Client: What is the target, and where does the binder sit?

Consultant: It is an unannotated protein from Arthrobacter sp. H5, or possibly one domain of it. The site spans helices and loops, combining a hydrophobic patch, a glycine-containing turn and charged side chains.

Client: The target sequence is: MGSNKPRNERVRKGPAKCRVCNKALVTAQERTLGHCHACPVDRDEHTFGALRQWRLELSRERQVPAYIICTDATLLAIAEQKPDSLDALASIPGIGPAKLTEFGEELLDVVRAQS

The starting design, a 94-residue minibinder, is: DDDDDNDDDDEERLEELIERIPERLRELIEENGGDIRDVIRFLRGPEPGTFLIWAFDDDEEIAEDVEDYVTILAGMPSEEARREAVRNLIERIS

How do they meet?

Consultant: Everything said here about structures and binding is computed, not measured. Binder L28 and N32 lie against target Y67, binder F42 against target V64, and binder F51 and A55 against target I68. Binder W54 sits among target R62, V64, E102 and F103, while binder D57 and D58 hydrogen-bond to the target backbone between G94 and K99.

Client: Call the best design so far the incumbent. What does the binder substitution N32F do?

Consultant: It scores level with the start, which stays the incumbent. This helix 1 position trades contact with target Y67 for T71, with no evident benefit from the aromatic ring.

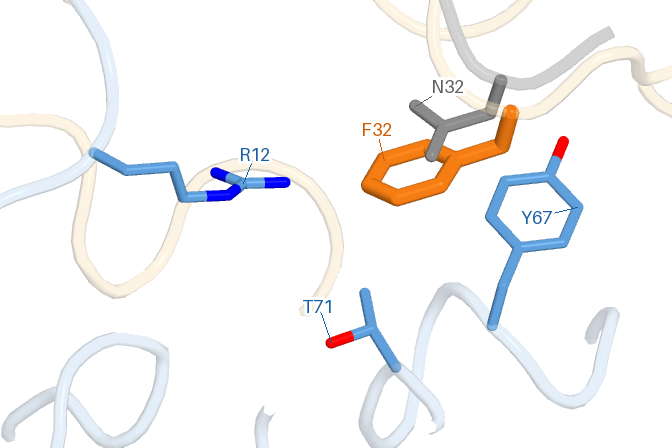
N32F near target R12, Y67 and T71, with the old side chain gray, the new one orange and target residues blue. Here and below, any dashes link polar atoms that lie close in one sampled model; the text counts only contacts that most of the models share.

Client: What about V39R with D58F?

Consultant: That mutant scores far below the incumbent and cannot be placed reliably. It puts a charge in helix 2 near target Y67 and removes the loop side chain that hydrogen-bonds to target G94. Either could be responsible.

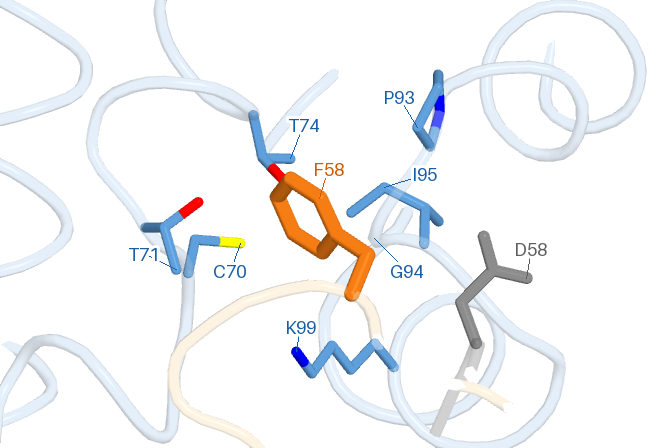
D58F overlaid on the earlier pose, near target P93, G94 and I95.

Client: And V39I with A55L?

Consultant: The pair is predicted to bind worse. Binder I39 only grazes target Y67 and I68, and L55 in helix 3 still meets target I68. The binder shifts, however, and its W54 loses target R62, suggesting little room for added bulk.

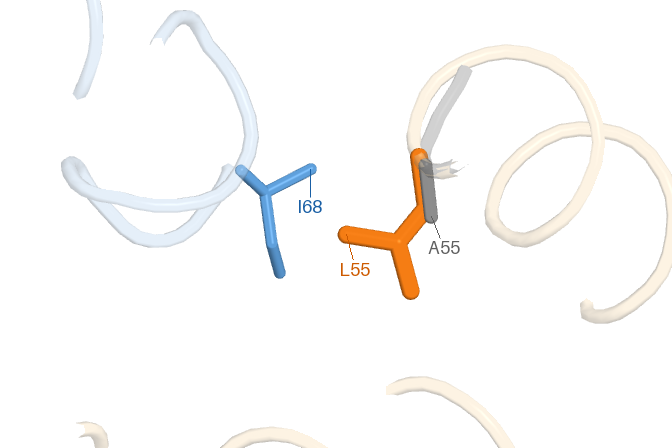
A55L beside target I68.

Client: How does D58N fare?

Consultant: It is expected to enhance affinity and becomes the incumbent. The neutral amide loses the hydrogen bond and touches only target G94. Elsewhere, binder E47 forms a salt bridge with target R62, binder F42 gains target I68, and binder F51 moves from target I68 to R62. The benefit may lie in that rearrangement.

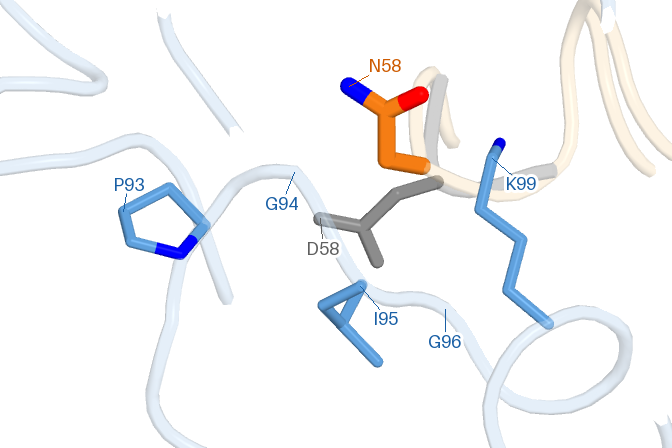
D58N beside target G94, I95 and G96.

Client: Suppose we combine F42V and E47V?

Consultant: Predicted binding is far worse, with no dependable pose. The F42 ring in binder helix 2 covers target V64, P65 and I68. Valine has less reach there, and at loop position 47 it cannot pair with target R62. The two costs cannot be separated.

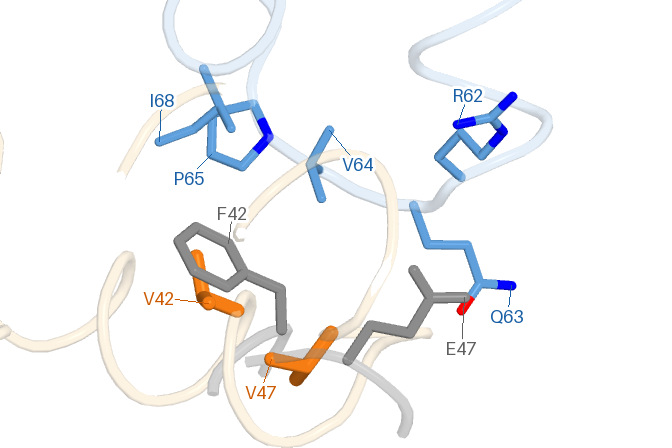
F42V and E47V near target R62, V64, P65 and I68.

Client: What happens with E47K and N58D?

Consultant: This mutant scores below the incumbent. Binder D58 regains its hydrogen bond to target G94 and pairs with target K13, but the charge reversal at 47 removes the bridge to target R62. Binder F42 and W54 also lose target I68 and I69, respectively. Those losses apparently outweigh the gains.

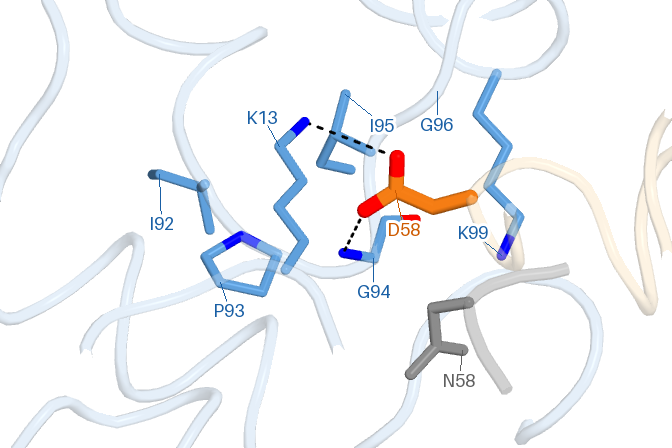
N58D near target K13, G94, I95 and G96.

Client: And N32Y with D57A?

Consultant: They are expected to reduce affinity sharply, and the binder's placement becomes uncertain. Binder D57 hydrogen-bonds to the backbone of target G96, A98 and K99, at the start of a helix, where exposed NH groups suit a carboxylate. Alanine cannot do that. It is the likelier culprit, though a bulkier residue against target Y67 may contribute.

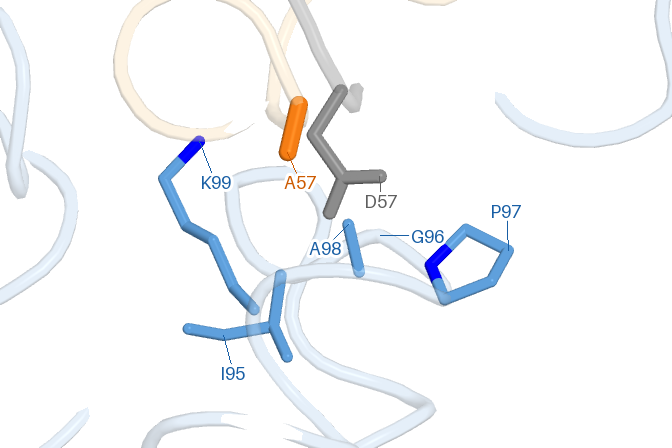
D57A overlaid on the earlier pose, near target G96, P97, A98 and K99.

Client: How about L28V with E47D?

Consultant: The mutant is predicted to bind worse. Both side chains keep their character but shorten: V28 in helix 1 loses target Y67, and D47 loses target R62. Reach seems to matter at one or both positions.

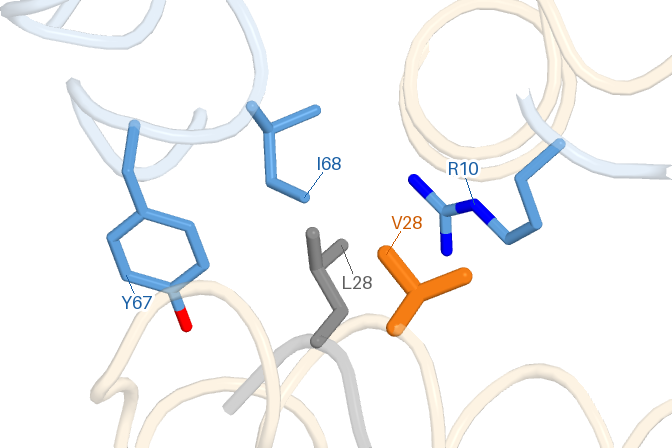
L28V near target R10, Y67 and I68.

Client: What does F42W do alone?

Consultant: It scores far below the incumbent. Tryptophan keeps target V64 but loses P65 and I68, and the bridge from binder E47 to target R62 disappears. The larger ring probably fits this patch poorly.

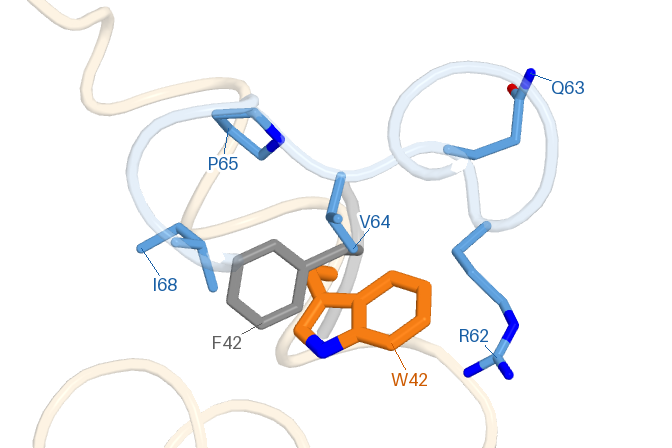
F42W near target R62, V64, P65 and I68.

Client: What about D35N with F51G?

Consultant: This pair is predicted to bind better, and both substitutions carry forward. Loop position 35 only brushes target Y67, before and after. Glycine in helix 3 gives up the ring's packing against target R62 and V64, while binder A55 gains a backbone-to-backbone hydrogen bond with target I68. Removing bulk may let the backbones approach, although neither substitution is tested alone.

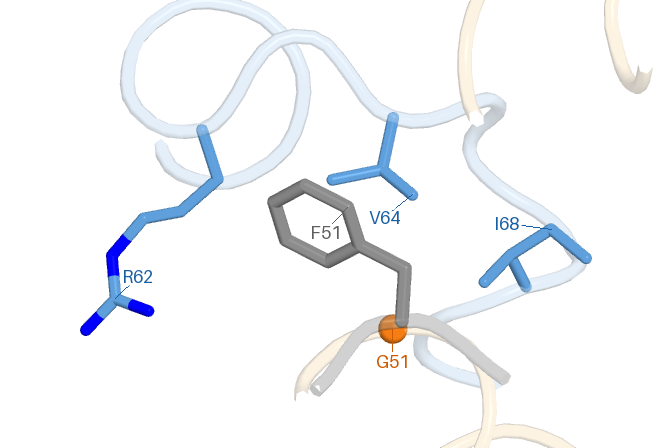
F51G near target R62, V64 and I68.

Client: And F42A with E61R?

Consultant: Expected affinity falls steeply, and no trustworthy pose emerges. Alanine removes the ring covering target V64, P65 and I68. Meanwhile, binder loop residue E61, which pairs with target R10, becomes positive and could repel it. Both may hurt.

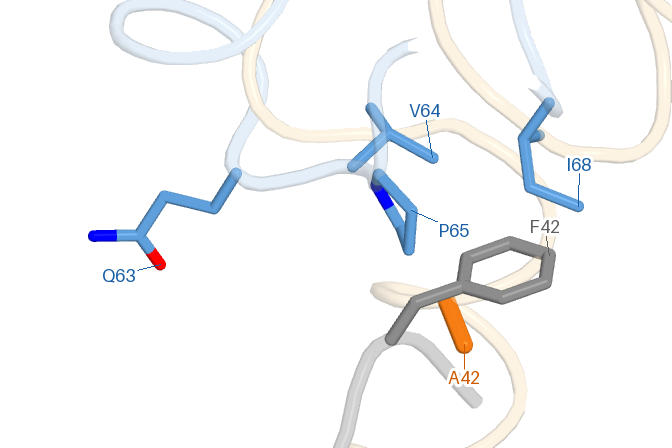
F42A overlaid on the earlier pose, near target V64, P65 and I68.

Client: How do L25Y and D59N fare together?

Consultant: They score far below the incumbent, leaving the binding mode unresolved. In the incumbent, L25 in helix 1 scarcely reaches target I68, and loop residue D59 has no consistent target partner, so the contacts do not explain this result.

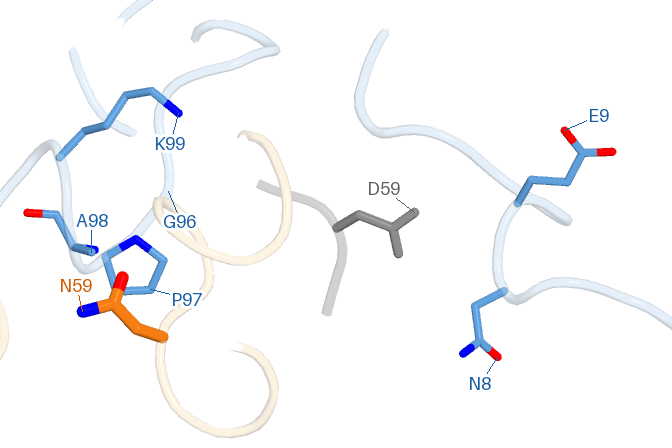
D59N overlaid on the earlier pose, near target N8, E9, P97 and A98.

Client: What does F42W do now that the binder carries N35 and G51?

Consultant: It is again predicted to bind far worse. This time tryptophan touches target V64, P65 and I68, but the binder shifts and its A55 loses the backbone hydrogen bond to target I68. The ring seems to fit only at the expense of neighboring geometry.

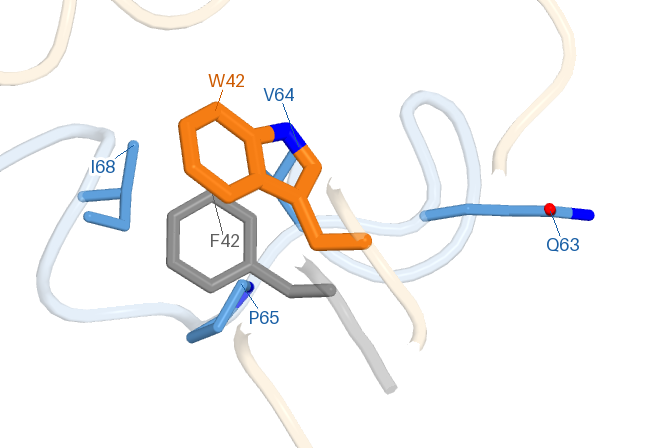
F42W near target Q63, V64, P65 and I68.

Client: What about T50R with N58S?

Consultant: That mutant scores above the incumbent and replaces it. In binder helix 3, T50 hardly reaches target R62, whereas the long, positive R50 forms a salt bridge with target E102. Binder S58 keeps target G94 but loses I95, and binder D57 packs less against target K99. The new bridge is a plausible cause, but serine may share the credit.

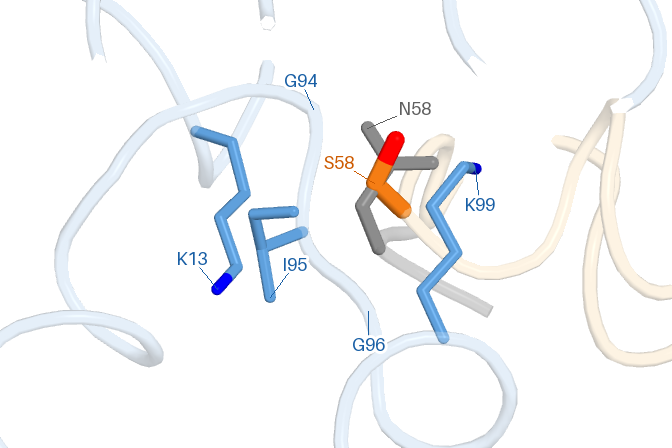
N58S near target G94, I95 and K99.

Client: And F42V with E60P?

Consultant: Together they are expected to reduce affinity. Valine retains target V64 and I68 but loses P65, and new contacts from binder D38 to target P65 and Y67 apparently do not compensate. Loop position 60 has no stable target contact either way, though proline could alter the loop's shape.

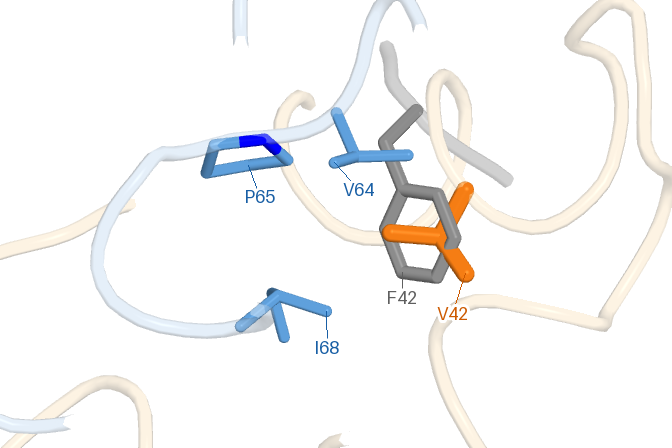
F42V near target V64, P65 and I68.

Client: What happens with R50S and D57E?

Consultant: The mutant scores far below the incumbent. Serine loses the bridge to target E102, while glutamate keeps aspartate's backbone hydrogen bonds and its salt bridge with target K99. That points toward the loss of binder R50, although accommodating the longer glutamate may also carry a cost.

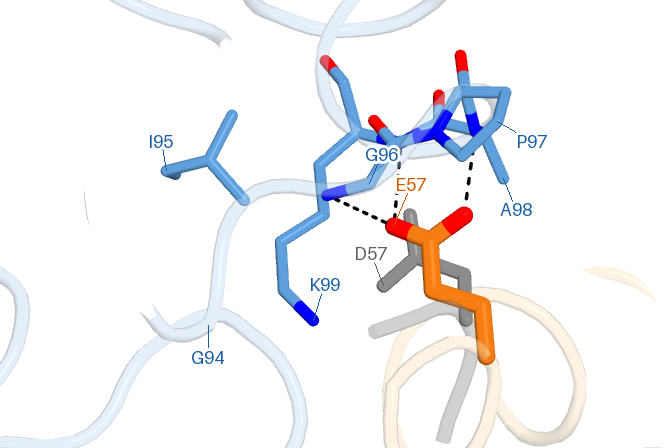
D57E near target G96, P97, A98 and K99.

Client: Which design is best overall?

Consultant: The one carrying D35N, T50R, F51G and D58S, the last reached by way of N58. It is predicted to bind far better than the start.

Its sequence is: DDDDDNDDDDEERLEELIERIPERLRELIEENGGNIRDVIRFLRGPEPGRGLIWAFDSDEEIAEDVEDYVTILAGMPSEEARREAVRNLIERIS

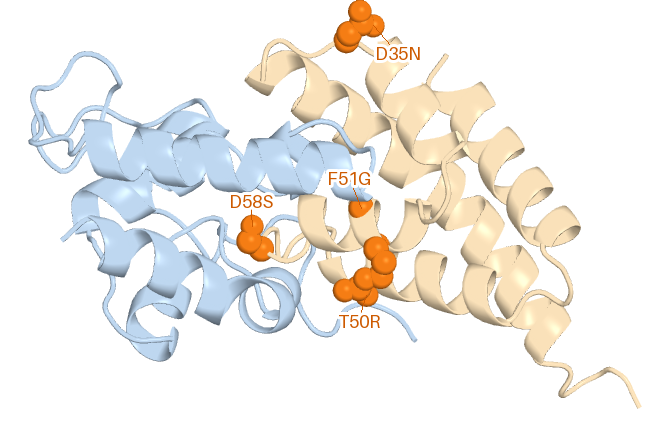
The final complex, with the target pale blue, the binder pale orange and side chains that differ from the start as orange spheres.

Client: So what does this target want from a binder?

Consultant: The predictions favor closely fitted hydrophobic contacts: binder F42 across target V64, P65 and I68, and binder L28 and V39 against target Y67. Binder W54 lies among target R62, I69, E102 and F103, though no mutant tests it. Small residues at binder 51 and 55 appear to let the backbone bond with target I68.

Around that core, they favor aspartate at binder 57 for the target backbone at G96, A98 and K99, arginine at binder 50 for target E102, and a small, neutral polar residue at binder 58. They argue against tryptophan at binder 42. More tentatively, since these substitutions come in pairs, they also disfavor shrinking binder 28 or 42, enlarging 39 or 55, and replacing the binder's E47, R50, D57 or E61.